# Fitting a nanobody to a helical face of YffB

Let's begin with the surface our nanobody covers. It is a helical patch on the bacterial protein YffB, where several alanines lie among valine, leucine, proline and a few polar and acidic side chains. Every structure and outcome we discuss is computed, with no experimental affinity measurement behind it.

Here is the target: MKNPEKTTSHVTVFGIPNCDTVKKARTWLAGQALEVAFHDFKKQGVPVDLLPGWLAAVGWEALVNHKGTTWRKLDEATRLAVVDDASATALMLANPSVIKRPVVVWGDGSVSVGFSAEAFAGRV

Here is the starting nanobody: QWQLVESGGGLVQAGGSLRLSCTASGFTVSTTLMGWYRQTAGNEREWVAFILPNGIIIYADSVKGRFTISRDNAKNTVYLQMNSLKPEDTAVYYCAAFDLSADGKIHWGQGTPVTVSS

In silico complex, binder last:
Amino acid sequence: MKNPEKTTSHVTVFGIPNCDTVKKARTWLAGQALEVAFHDFKKQGVPVDLLPGWLAAVGWEALVNHKGTTWRKLDEATRLAVVDDASATALMLANPSVIKRPVVVWGDGSVSVGFSAEAFAGRV
Amino acid sequence: QWQLVESGGGLVQAGGSLRLSCTASGFTVSTTLMGWYRQTAGNEREWVAFILPNGIIIYADSVKGRFTISRDNAKNTVYLQMNSLKPEDTAVYYCAAFDLSADGKIHWGQGTPVTVSS
């Protein structure tokens, strides 16, 4: 039998707590009727078992931060090698700071990258 | 069904060598991101080496210059040649295959224990 009470949606935010975009996303979500978990990349590492699912949901180009300091410090051969899901996966596992933040896994299993109040409003 | 079977682990003295093998079935290693991980008790698995479909290879800093990942596409097998072994290389070694299709997941072998004695 189904539970007659509605289940509170669970949202997990992945990122670095001091990142401005991550702070904005967490503040926005705190104002909603959601249970929000936070996964700190620096303390807990990249969740290796979840990364393939993120790639399947949004694609590697959405996940790799081509504008960040970590990407710009990579040697050119490494940057040129990142051309598909496989190469992006290897890069992100070897260099977690290259992953765009936040990655958000929503209650329905969908995945988003970054923060926009408009986009987030469409998901709640 | 994607399956991975590791072999080649064992006990070896520091400075010694071992070659690990990972034989795949249900998919083709040459078109798949393949890797080796290792795990010590109470810790998360850590990556050791990746070999990409296009042949590009990446090593963790801790093993660079000592370990070599390779593959034999005819045997559908990935290798990890481990030279100049140190006691800190003691771990269970896992082969990983990255299924980056619509469902997206990692397939793991059973693991092969490696013990490096001082």
């Amino acid at each position: 039998m189904k539970n007659p009470e509605k289940t509170t949606s669970h949202v997990t935010v992945f990122g670095i707590p001091n990142c401005d975009t991550v702070k904005k996303a967490r503040t926005w979500l705190a104002g909603q009727a959601l249970e929000v978990a936070f996964h700190d990349f620096k303390k807990q590492g990249v969740p290796v078992d979840l990364l393939p699912g993120w790639l399947a949901a949004v694609g590697w180009e959405a996940l790799v931060n081509h504008k960040g300091t970590t990407w710009r410090k990579l040697d050119e051969a490494t940057r040129l090698a990142v051309v598909d899901d496989a190469s992006a996966t290897a890069l992100m596992l070897a260099n977690p700071s290259v992953i765009k933040r936040p990655v958000v896994v929503w209650g329905d299993g969908s995945v988003s990258v970054g923060f926009s109040a408009e986009a987030f409003a469409g998901r709640v | 069904q994607w399956q991975l079977v590791e072999s080649g682990g064992g006990l070896v003295q520091a400075g010694g060598s071992l070659r690990l093998s990972c034989t795949a079935s249900g998919f083709t290693v040459s078109t798949t991101l393949m890797g080796w991980y290792r795990q010590t008790a109470g810790n998360e698995r850590e990556w050791v080496a990746f070999i990409l479909p296009n042949g590009i290879i990446i090593y963790a800093d801790s093993v660079k210059g000592r370990f070599t990942i390779s593959r034999d596409n005819a045997k559908n097998t990935v290798y990890l040649q481990m030279n100049s072994l140190k006691p800190e290389d003691t771990a269970v070694y896992y082969c990983a295959a990255f299924d980056l299709s619509a469902d997206g997941k990692i397939h793991w072998g059973q693991g092969t224990p490696v013990t490096v004695s001082s």

From the binder's CDR1, L33 rests on target A86 and T89. CDR2 covers target residues including S87, A90 and L93, while CDR3 reaches across to V48 and P52. We compare each candidate with the running best, initially this starting design. Mutations always refer to the binder.

## 1. L33Y+I56R

With L33Y+I56R, predicted affinity falls sharply. Beforehand, binder L33 lies against target A86 and T89, and I56 in CDR2 meets target A81. Afterward, the nanobody cannot be placed reliably. Both replacements are larger and more polar, which may suit these small target side chains poorly, but we cannot separate their effects.

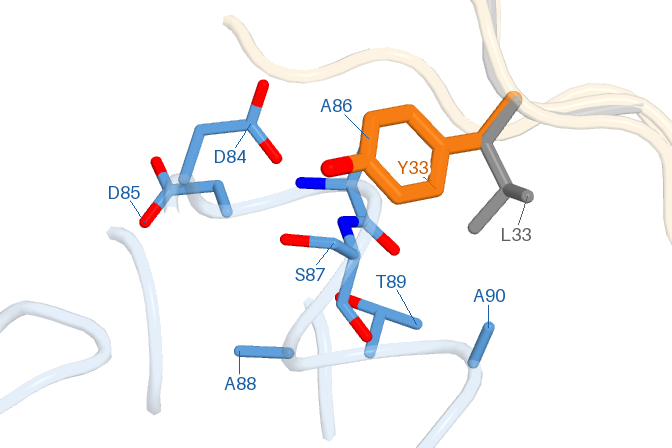
L33Y is laid onto the earlier pose, with the old side chain gray, the new one orange, and target residues including A86 and T89 blue. Dashes in these pictures mark polar contacts in a single prediction; the text follows the consensus of the predictions, so the two can differ.

## 2. F98D+K105Y

The CDR3 pair F98D+K105Y ranks far lower than the start. Binder F98 ordinarily covers target T89 and L93, while K105 only grazes target P52. The candidate has no dependable binding geometry. Trading an aromatic ring for a charge beside a leucine is a plausible cause, though the tyrosine may contribute.

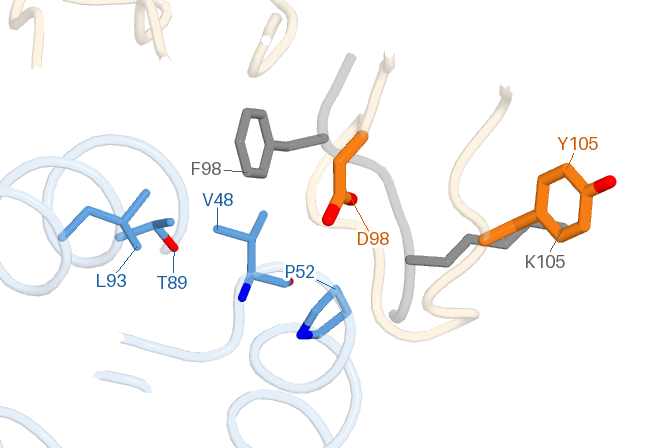
F98D+K105Y is shown with target V48, P52, T89 and L93.

## 3. L33M

L33M alone is predicted to destabilize the complex greatly. Leucine's contacts with target A86 and T89 give way to an uncertain arrangement. Methionine is also hydrophobic, so greasiness seems insufficient here. The site probably prefers a compact, branched side chain to a longer, flexible one.

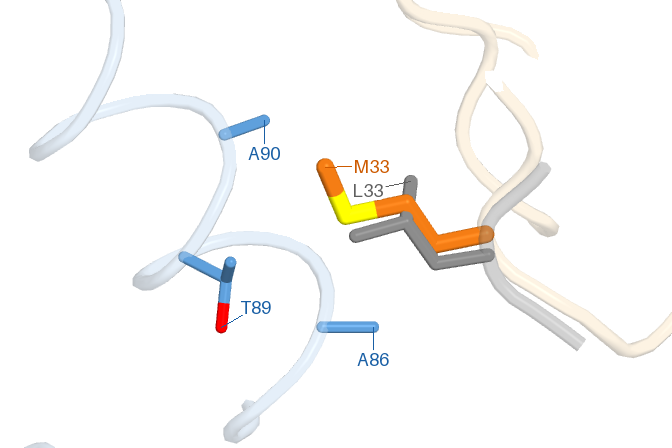
L33M appears beside target A86, T89 and A90.

## 4. D103G+I106V

With D103G+I106V, both in CDR3, predicted affinity rises sharply, and this becomes the running best. Binder position 103 has no persistent target contact before or after. At 106, valine sits against target V48 and P52, just as isoleucine does.

The contacts, then, don't explain the gain. Glycine removes a charge and may let the loop turn more easily, while the smaller valine may fit more comfortably. We carry both forward without crediting either alone.

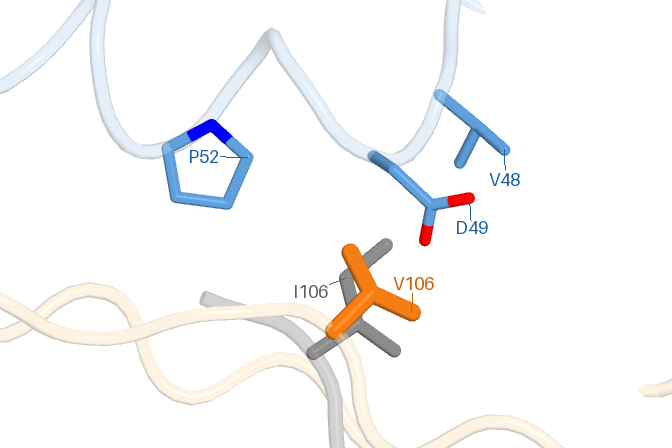
I106V is shown with target V48, D49 and P52.

## 5. V106F

V106F ranks far below the new running best. Valine fits against target V48 and P52, whereas phenylalanine leaves us without a trustworthy placement. We can infer that space here is limited, and a rigid ring may hold the loop away from the helix.

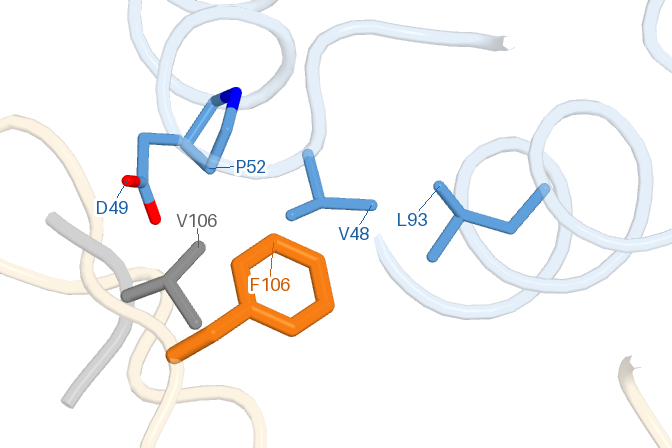
V106F appears with target V48, D49, P52 and L93.

## 6. F98Y+G104K

F98Y+G104K brings a large fall in predicted affinity. Tyrosine keeps the phenylalanine's contacts with target V48, T89 and L93. Farther along CDR3, G104 only brushes target P52, while lysine reaches target A56. Binder L33 and framework Y37 also gain contacts, with target A90 and V48 respectively.

Notice that added contacts need not mean a better rank. Burying a hydroxyl or losing glycine's backbone freedom could be costly, but the contacts alone cannot tell us.

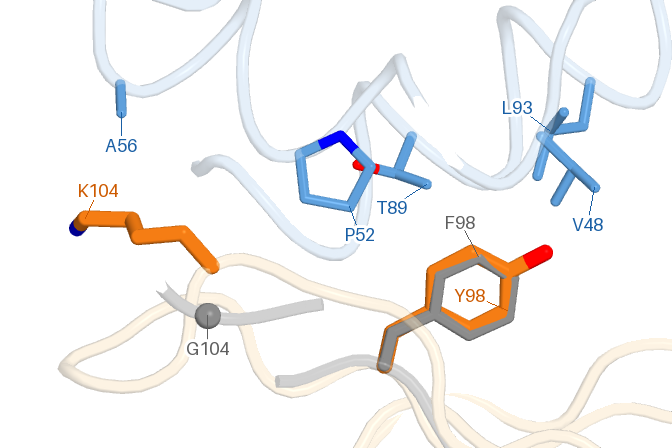
F98Y+G104K is shown with target V48, P52, A56, T89 and L93.

## 7. F50L+V106T

F50L+V106T ranks lower than the running best. In CDR2, leucine retains the ring's partners, target A90 and L93. Threonine at 106 still touches target V48 and forms a hydrogen bond to its backbone, but loses target P52. Elsewhere, binder Y37 gains target V48, binder L52 gains target A90, and binder F98 loses target T89.

The new hydrogen bond apparently does not offset the pair's costs, which may include less complete nonpolar packing.

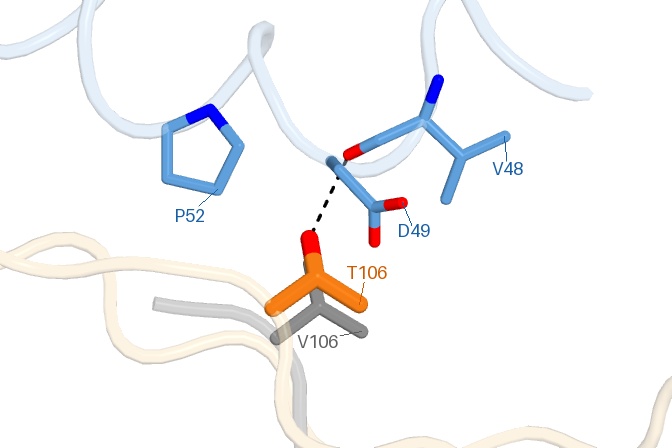
V106T appears beside target V48, D49 and P52.

## 8. L52D

Predicted affinity falls steeply with L52D. This CDR2 leucine rests against target S87; aspartate hardly reaches it, and the nanobody shifts on the surface. A serine neighbor might seem to welcome a polar partner, but the likely trade is lost packing for a charge that is costly to remove from water.

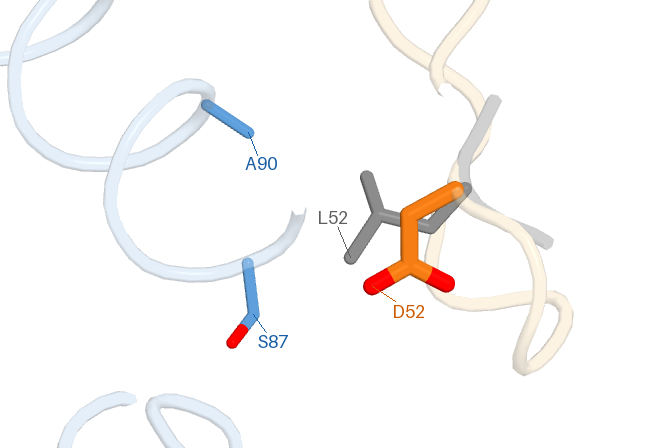
L52D is shown with target S87 and A90.

## 9. I58F+D99F

I58F+D99F leaves predicted affinity essentially unchanged, so the running best stays. In CDR2, phenylalanine at 58 keeps isoleucine's contact with target A90 and adds A94. Position 99 in CDR3 only skims target P52 with either side chain.

Binder L33, Y37 and L100 pick up target A90, V48 and T89 respectively, while binder V106 loses target V48. Gains and losses may cancel, or these two positions may simply have room for rings.

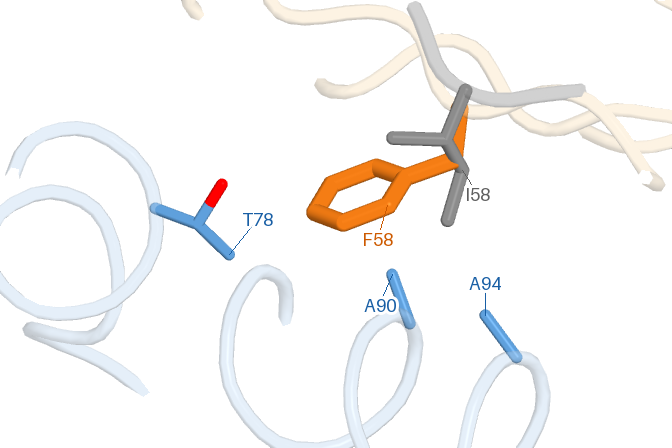
I58F appears with target T78, A90 and A94.

## 10. G104V+V106I

G104V+V106I is predicted to destabilize the complex severely. In the running best, binder G104 lightly touches target P52, and V106 meets target V48 and P52. The candidate has no reliable placement. Isoleucine makes those same contacts in the start, so suspicion falls partly on putting a branched residue at 104. Restoring isoleucine may also give back some of the earlier gain.

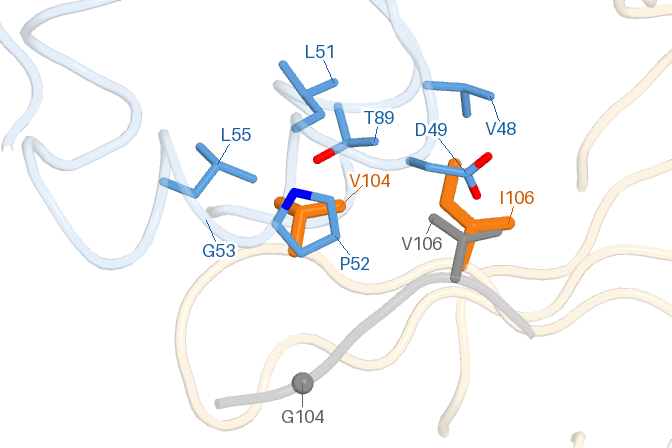
G104V+V106I is laid onto the earlier pose near target V48, D49, P52 and G53.

## 11. L33Y+F98I

L33Y+F98I ranks far lower. The original binder residues share target T89, with L33 also touching target A86, and F98 target V48 and L93. With both changed, no convincing arrangement emerges. Enlarging one side chain and shrinking the other probably spoils their joint fit, although either mutation might be enough.

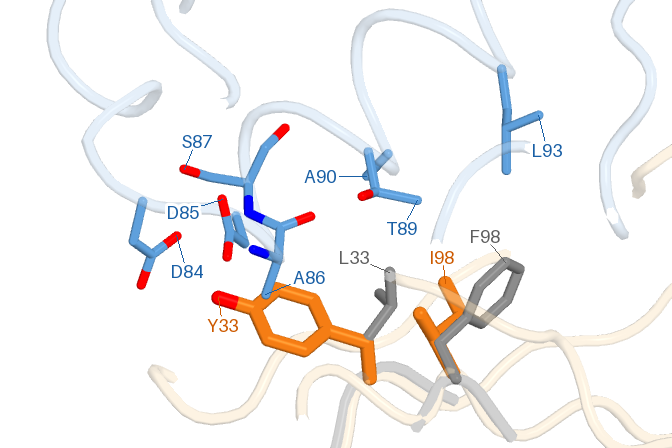
L33Y+F98I is overlaid on the earlier pose with target A86, T89, A90 and L93.

## 12. F98K

With F98K, predicted affinity falls a long way. The ring spans target V48, T89 and L93, and the lysine version cannot be positioned with any certainty. A flexible, charged chain seems a poor substitute on this largely nonpolar patch. Together with the paired aspartate, tyrosine and isoleucine candidates, this suggests a preference for a plain aromatic ring.

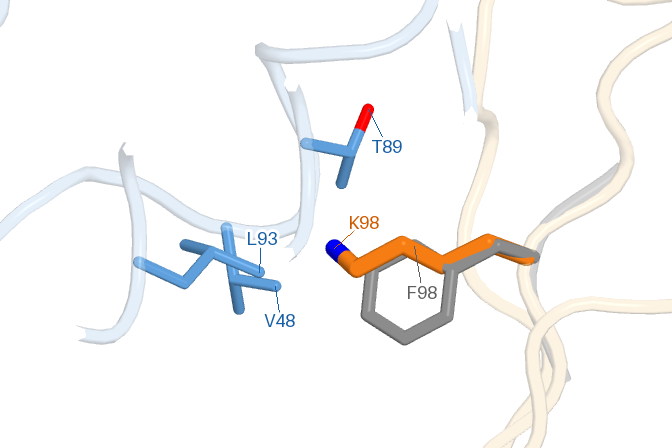
F98K is laid onto the earlier pose beside target V48, T89 and L93.

## 13. A102G

A102G ranks higher and joins D103G+I106V in the running best. Alanine at this CDR3 position has no lasting target contact, and glycine only just reaches target A56. Meanwhile, binder L33 gains target A90. So faint a touch from glycine is unlikely to explain much; more plausibly, a freer backbone lets the loop and its neighbors settle.

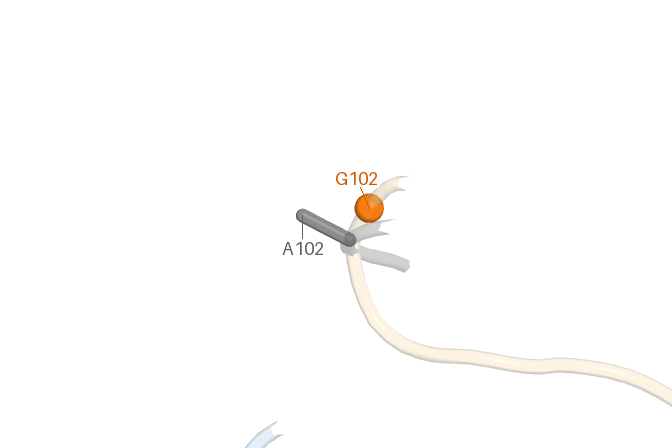
A102G is shown with no target residue close enough to draw.

## 14. D99E+V106R

The CDR3 pair D99E+V106R is predicted to destabilize the complex strongly. Binder D99 makes no consistent target contact in the running best, while V106 nestles against target V48 and P52. The candidate's placement is unresolved. A long, charged arginine in valine's small space is the likelier culprit, though the conservative glutamate change is not tested separately.

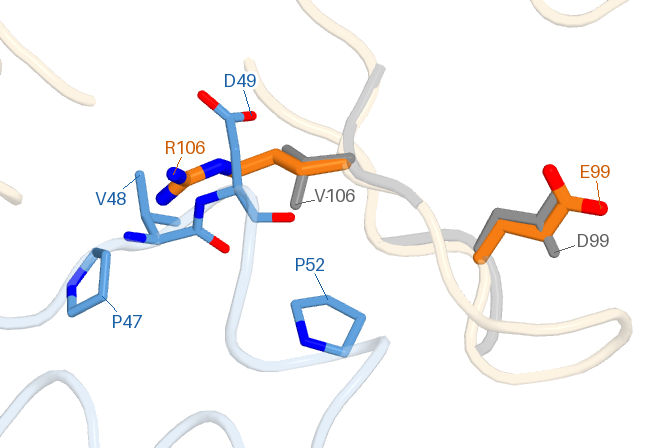
D99E+V106R is overlaid on the earlier pose with target P47, V48, D49 and P52.

## 15. L33F

L33F ranks far below the running best. Leucine now contacts target A86, T89 and A90, and phenylalanine yields no well-defined complex. This ring has no hydroxyl, so polarity cannot be the whole problem at 33. A tight requirement for size and shape would fit the phenylalanine, methionine and tyrosine candidates alike.

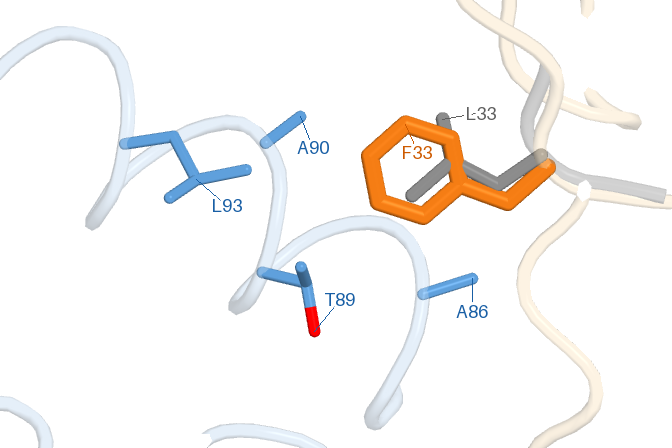
L33F appears with target A86, T89, A90 and L93.

## What this surface asks of a binder

The best design overall carries A102G+D103G+I106V. It ranks far higher than the start, and its interface is predicted with confidence.

Here is its sequence: QWQLVESGGGLVQAGGSLRLSCTASGFTVSTTLMGWYRQTAGNEREWVAFILPNGIIIYADSVKGRFTISRDNAKNTVYLQMNSLKPEDTAVYYCAAFDLSGGGKVHWGQGTPVTVSS

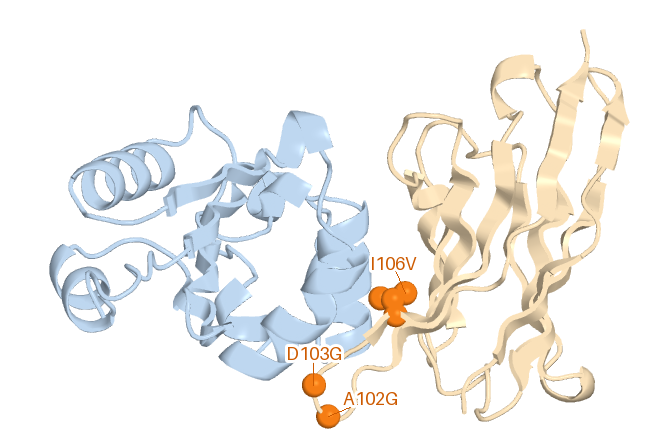
The whole final complex shows the target in pale blue and the binder in pale orange, with orange spheres marking A102G+D103G+I106V.

So what should we take away? The predictions favor a closely fitted, mostly hydrophobic binding face. They favor leucine at binder 33 over target A86, T89 and A90; phenylalanine at 98 across target V48, T89 and L93; leucine at 52 against target S87; and a small, nonpolar valine at 106 beside target V48 and P52.

Around these, binder F50, P53, I58 and L100 extend the packing. The framework takes part too: Y37 and W108 meet target V48, W47 meets target A94, and W108 forms a hydrogen bond to target D49. In CDR3, the predictions favor glycines from 102 to 104, although only the one at 102 is tested alone.

They disfavor charges at the packing positions 52, 98 and 106, and aromatic bulk at 33 or 106. On this surface, an extra contact or hydrogen bond is no guarantee of higher predicted affinity, and the best-ranked design gets there with smaller side chains in CDR3.